The target is the bacterial ribonuclease VapC.

Target sequence (residues cited without a prefix): MSFVLDTDHCVAVLRGRLDVNRFVEPGAMLYITAITVSELIYGAHKSDRPEVHMAAIDELLAAVVVLPFDTSAARQTGQLKDGLRRAGLLPGEADLQIAGIVLSYGHTLVTHNRRHFERVPGLELVDWL

Starting antibody Fv (heavy chain H: and light chain L:, each numbered sequentially): VH: QVQLQQSGTELMRPGASVKISCKAFGYNFLLSRMNWMKQRPGQGLDWIGYIFPGRGTTTNNRKFKGKATLTVDRSSSTAYMELSSLTSEDSAVYYCARMKLGRLYFDYWGQGTLVTVSA VL: DIVLTQSPTYLAVSLGQRATISCRASESINEEDLNIVHWYQQKPGQPPKLLIYRTSNLASGIPARFSGSGSRTDFTLTINPVETDDVATYYCQQQEQLPATFGSGTKLEIK

Every structure and effect on binding here is computed from a model's assessment of the interface, not measured.

Q: Round 1 combines H:p.Gly54Leu in CDR-H2 with L:p.Gln97Gly and L:p.Pro99Phe in CDR-L3. H:Gly54 only grazes target Met29, and neither light-chain residue has a lasting contact. What happens?

A: The variant is far more likely to bind, by the model, and becomes the working design. H:Leu54 nestles against Met29, Ala63 and Val64, while both light-chain positions stay off the target. Covering this hydrophobic patch is the likeliest explanation, though the three changes are not separated.

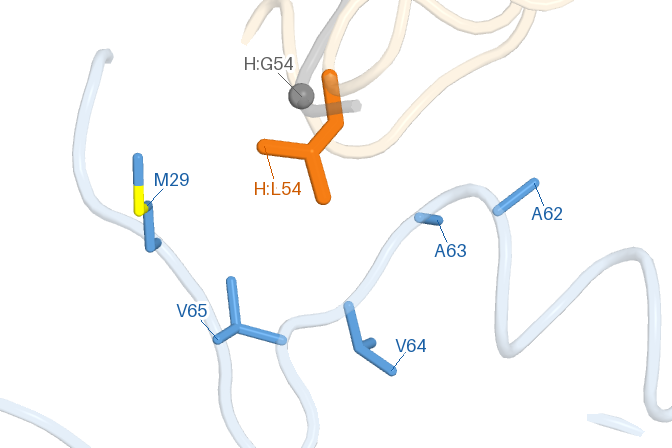
H:p.Gly54Leu beside target Met29, Ala63 and Val64, with the old side chain gray, the new one orange and target residues blue. The close-ups each come from a single predicted structure, whose polar contacts are dashed; the discussion ignores those that don't recur across predictions.

Q: Round 2 makes H:p.Arg103Gln and H:p.Leu104Tyr in CDR-H3. H:Arg103 rests on target Gly16 and hydrogen-bonds to its backbone; H:Leu104 has no regular partner. How does the pair fare?

A: The calculation favors it, and both changes join the working design. H:Gln103 keeps the backbone bond with less packing, and H:Tyr104 hydrogen-bonds to Glu59. A hydroxyl can engage that carboxylate as leucine cannot, which may account for the gain, though either change could contribute.

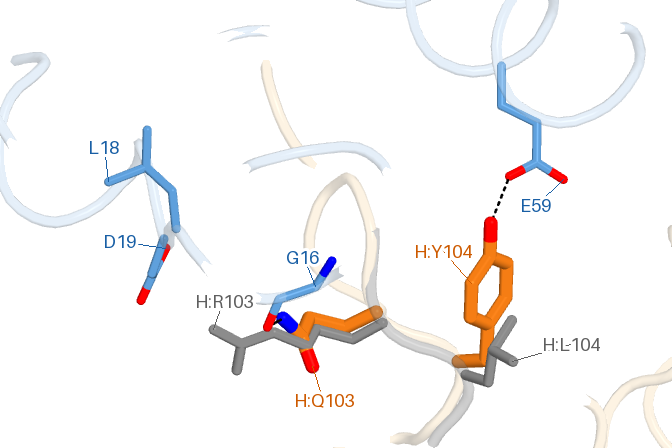
H:p.Arg103Gln and H:p.Leu104Tyr with target Gly16, Asp19 and Glu59.

Q: Round 3 tries H:p.Leu30Ala in CDR-H1, where the leucine skims target Gly27, Ala28, Met29 and Ala63. Does it matter?

A: The two designs are about level in silico, so the working design stands. H:Ala30 only brushes Ala63. The leucine's glancing contacts apparently contribute little.

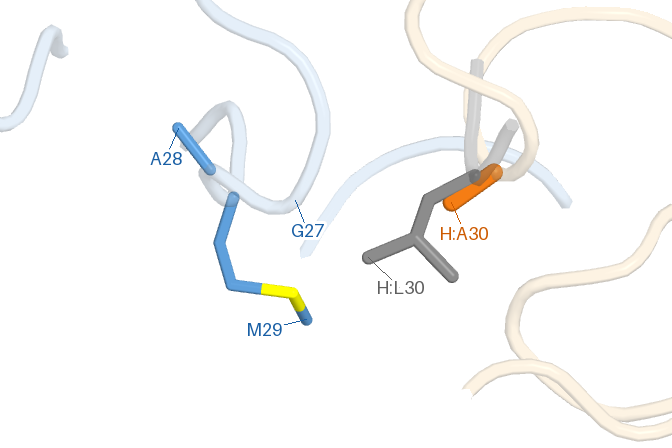
H:p.Leu30Ala near target Gly27, Ala28 and Met29.

Q: Round 4 pairs H:p.Leu30Phe, at that same lightly touching position, with H:p.Arg55Thr in CDR-H2. H:Arg55 hydrogen-bonds to the backbone of target Leu61 and Val64. What is the result?

A: The pair is expected to reduce affinity and is dropped. H:Phe30 lies against Gly27 and Met29, and H:Thr55 against Ala62, but the arginine's bonds are gone, as is one from L:Arg54 to Gly16. Threonine is probably too short to reach the carbonyls at the helix end, although the phenylalanine may share the blame.

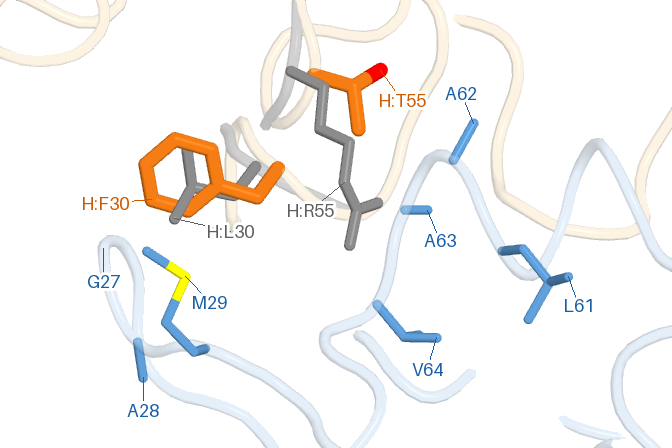
H:p.Leu30Phe and H:p.Arg55Thr with target Gly27, Met29 and Leu61 to Val64.

Q: Round 5 introduces H:p.Asn28Gln and H:p.Ser32Gln in CDR-H1. H:Asn28 hydrogen-bonds to the backbone of target Glu25 and Ala28 and leans on Glu25 and Pro26; H:Ser32 hardly reaches Asn21. What do two glutamines do?

A: They underperform badly in silico and are not kept. H:Gln32 bonds to Asn21. H:Gln28 spreads over Asn21 and Val24 to Pro26, exchanging the asparagine's backbone bonds for one to Val24, and H:Leu31 loses Val24. The extra methylene at H:28 may put the amide out of register with the target loop.

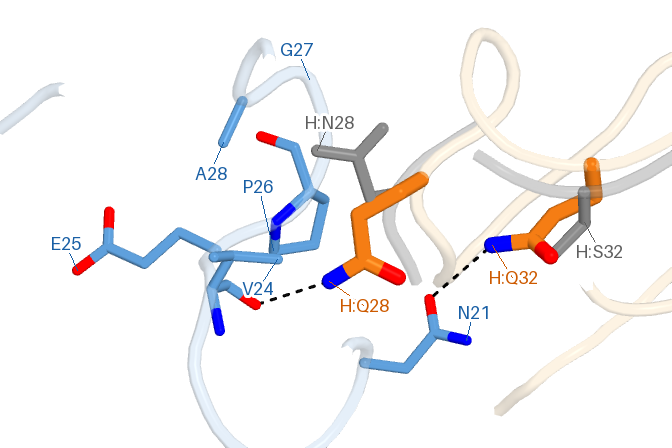
H:p.Asn28Gln and H:p.Ser32Gln with target Asn21 and Val24 to Ala28.

Q: Round 6 tests H:p.Arg55Leu with L:p.Asp33Trp in CDR-L1. H:Arg55 bonds to the Leu61 and Val64 backbone, and L:Asp33 just grazes target Arg17. How does this compare?

A: It is far inferior by the score, and the working design stays. The model cannot place the antibody reliably, so no new contacts can be read. Leucine cannot donate the arginine's hydrogen bonds, but the bulky tryptophan could also be responsible.

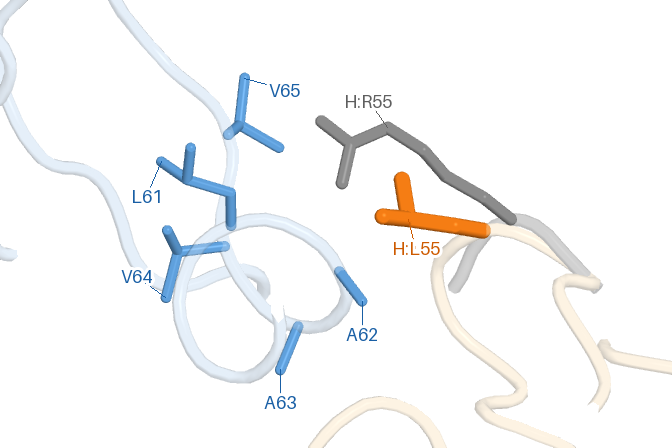
H:p.Arg55Leu, overlaid on the earlier design's pose, beside target Leu61 to Val65.

Q: Round 7 brings H:p.Asn28Ile, H:p.Arg33Asn and H:p.Lys100Arg. H:Asn28 holds the Glu25 to Ala28 loop, H:Arg33 in CDR-H1 forms a salt bridge with target Glu59, and H:Lys100 in CDR-H3 forms one with Asp19. What follows?

A: The calculation strongly disfavors the trio, which is discarded. Again no trustworthy pose emerges. Isoleucine removes a hydrogen-bonding amide and asparagine removes a positive charge, so two polar anchors plausibly fail together. The charge-preserving change at H:100 cannot be judged separately.

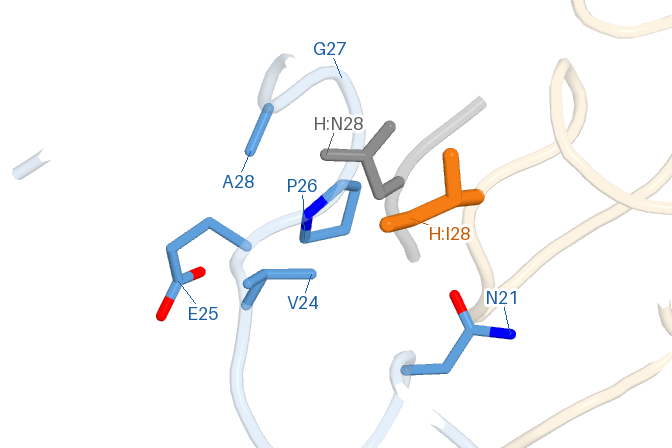
H:p.Asn28Ile beside target Asn21 and Val24 to Ala28.

Q: Round 8 makes H:p.Leu54Tyr and L:p.Leu34Tyr. H:Leu54 covers target Met29, Ala63 and Val64, while L:Leu34 in CDR-L1 has no consistent contact. What is the effect?

A: By the model, this variant is much less likely to bind, and it is set aside. H:Tyr54 keeps Met29 and Ala63 but trades Val64 for Val65, and L:Tyr34 reaches Leu14. The ring may fit the patch less snugly than leucine, though the contacts alone do not explain so large a drop.

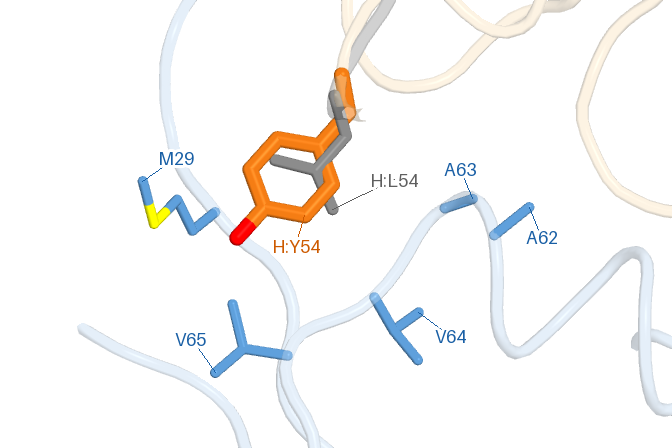
H:p.Leu54Tyr with target Met29 and Ala62 to Val65.

Q: Round 9 combines H:p.Leu31Val, L:p.Leu34Tyr and L:p.Gly97Ser. H:Leu31 in CDR-H1 sits against target Val24 and Leu30, L:Leu34 is clear of the target, and L:Gly97 brushes Glu59. Where does this land?

A: Predicted affinity is essentially unchanged, and nothing is adopted. H:Val31 shifts to Val20, H:Ser32 bonds to Asn21, and neither new light-chain residue holds a contact. One hydrophobic contact may substitute for another. Since L:Tyr34 is tolerated here, H:Tyr54 becomes the likelier culprit in round 8.

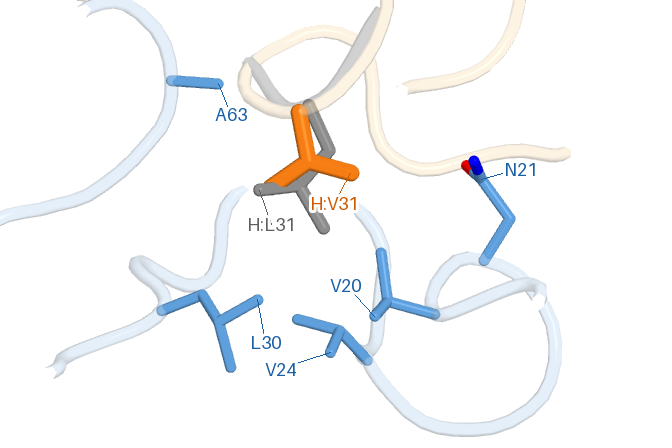
H:p.Leu31Val among target Val20, Val24 and Leu30.

Q: Round 10 makes only H:p.Leu54Ile, replacing the side chain that spans Met29, Ala63 and Val64. How does the isomer do?

A: It underperforms in silico, so leucine stays. H:Ile54 retains only Ala63, and a new bond from H:Arg55 to the Ala62 backbone does not compensate. Branching nearer the backbone probably keeps isoleucine from covering the patch, suggesting that shape matters as well as hydrophobicity.

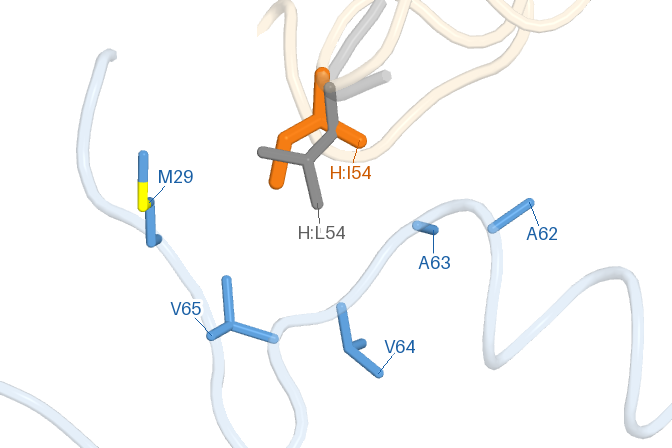
H:p.Leu54Ile beside target Met29, Ala63 and Val64.

Q: Round 11 tries H:p.Phe52Lys, H:p.Leu101Met and L:p.Glu31Tyr. H:Phe52 in CDR-H2 lies along target Glu59, Ala62 and Ala63; H:Leu101 in CDR-H3 meets Val13, Leu60 and Ala63; L:Glu31 in CDR-L1 forms a salt bridge with Arg49. What happens?

A: A large reduction in affinity is expected, and the changes are dropped. H:Met101 keeps the leucine's partners and adds Val20, but H:Lys52 touches only Ala62, L:Tyr31 merely rests on Arg49, and H:Tyr104 loses its Glu59 bond. Weaker coverage of the helix and the lost polar pairings are plausible causes.

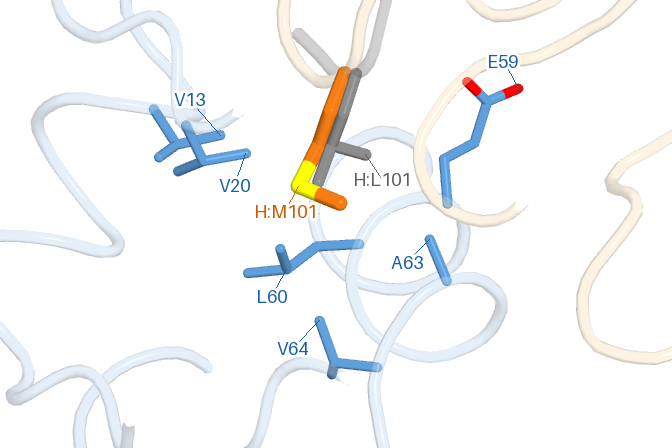
H:p.Leu101Met with target Val13, Val20, Leu60 and Ala63.

Q: Round 12 combines H:p.Asn28Leu, H:p.Leu30Arg and H:p.Phe52Ile. H:Asn28 bonds to the Glu25 and Ala28 backbone, H:Leu30 skims Gly27 to Met29, and H:Phe52 covers Glu59, Ala62 and Ala63. How does the set fare?

A: It is heavily disfavored by the calculation and is not carried forward. H:Arg30 bonds to the Gly27 backbone, but H:Leu28 offers only nonpolar contact with Val24 and Pro26, and H:Ile52 misses Glu59. The H:Tyr104 bond to Glu59 disappears, as in round 11, hinting that the phenylalanine helps organize that site. Losing the asparagine's bonds probably hurts too.

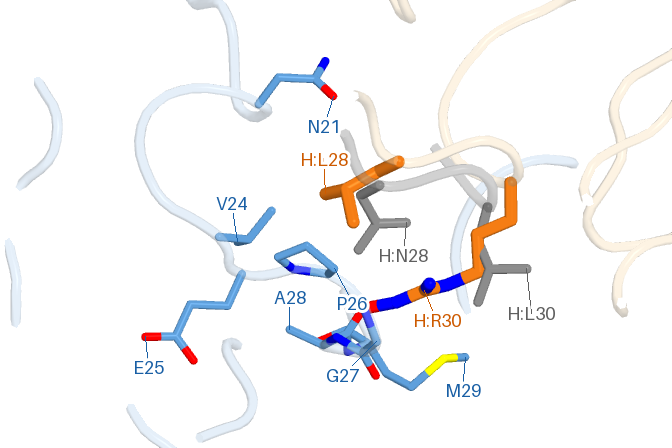
H:p.Asn28Leu and H:p.Leu30Arg along target Val24 to Met29.

Q: Round 13 makes H:p.Ser32Asn alone, where the serine hardly reaches target Asn21. What is the outcome?

A: The variant is superior by the score and becomes the working design. H:Asn32 hydrogen-bonds to Asn21, its amide apparently spanning a gap that serine bridges only sometimes. Glutamine also made this bond in round 5, so that loss may reflect its greater length or the accompanying change at H:28.

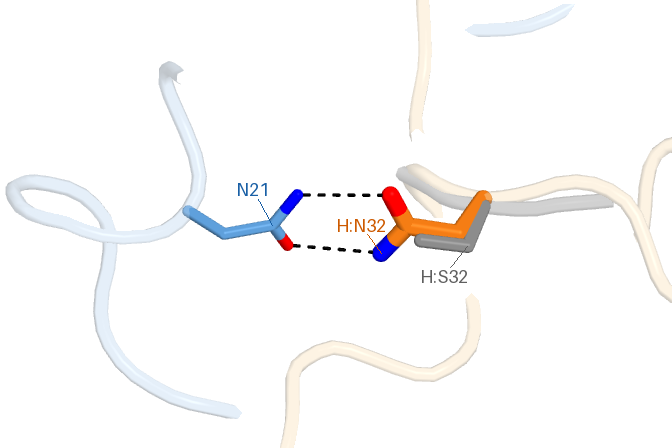
H:p.Ser32Asn beside target Asn21.

Q: Round 14 pairs H:p.Leu30Asn with L:p.Leu34Gly. H:Leu30 now rests on target Met29, and L:Leu34 grazes Leu14. Does anything shift?

A: The model finds it about as likely to bind, and the working design is retained. H:Asn30 only brushes Met29 and Ala63, and L:Gly34 has no lasting contact. Both positions appear peripheral.

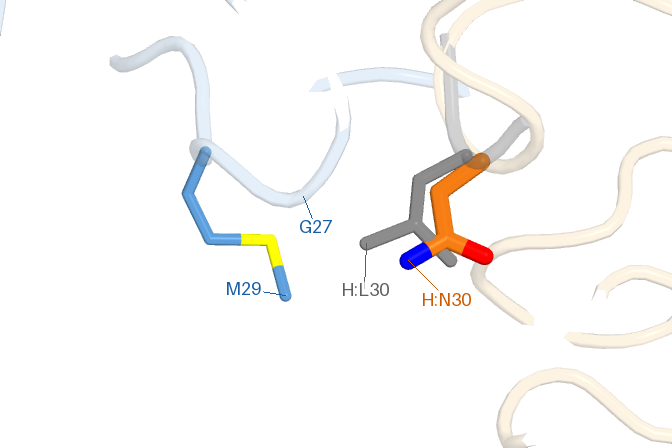
H:p.Leu30Asn near target Gly27 and Met29.

The best design overall comes from round 13. It carries H:p.Ser32Asn, H:p.Gly54Leu, H:p.Arg103Gln, H:p.Leu104Tyr, L:p.Gln97Gly and L:p.Pro99Phe, has a confidently modelled interface, and far outperforms the starting antibody in silico.

Its sequence: VH: QVQLQQSGTELMRPGASVKISCKAFGYNFLLNRMNWMKQRPGQGLDWIGYIFPLRGTTTNNRKFKGKATLTVDRSSSTAYMELSSLTSEDSAVYYCARMKLGQYYFDYWGQGTLVTVSA VL: DIVLTQSPTYLAVSLGQRATISCRASESINEEDLNIVHWYQQKPGQPPKLLIYRTSNLASGIPARFSGSGSRTDFTLTINPVETDDVATYYCQQQEGLFATFGSGTKLEIK

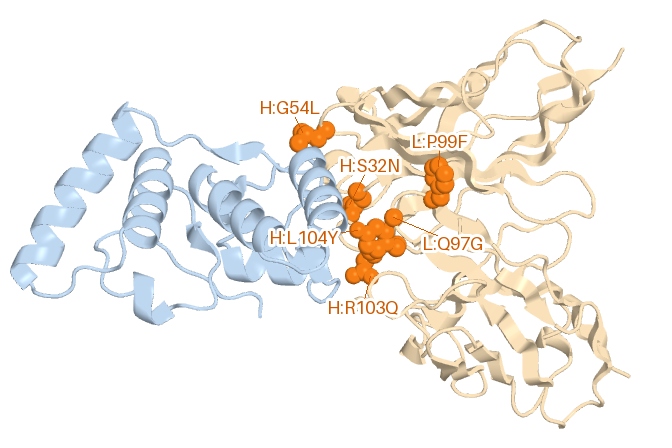
The final complex, with the target pale blue, the binder pale orange and side chains that differ from the start as orange spheres.

Q: What does this target want from a binder?

A: The predictions favor well-fitted hydrophobic side chains around the target's Glu59 to Ala63 helix: leucine at H:54 for Met29, Ala63 and Val64, phenylalanine at H:52, and an aliphatic residue at H:101 for Val13 and Leu60. Nearby, nonpolar H:Leu31 covers Val24 and Leu30.

Around these they favor polar groups with the proper reach. H:Asn28, H:Arg55 and H:Gln103 bond to exposed target backbone, and H:Asn32 pairs with Asn21. Glu59 takes H:Arg33, H:Tyr50 and H:Tyr104, while H:Lys100 meets Asp19 and an acidic light-chain residue, finally L:Glu96, meets Arg49. H:30 and L:34 appear tolerant.

The predictions argue against isoleucine, and probably tyrosine, at H:54. Every variant replacing H:Asn28, H:Phe52 or H:Arg55 also loses ground, though always alongside other changes. Above all, they discourage giving up a backbone hydrogen bond or salt bridge merely to add nonpolar contact.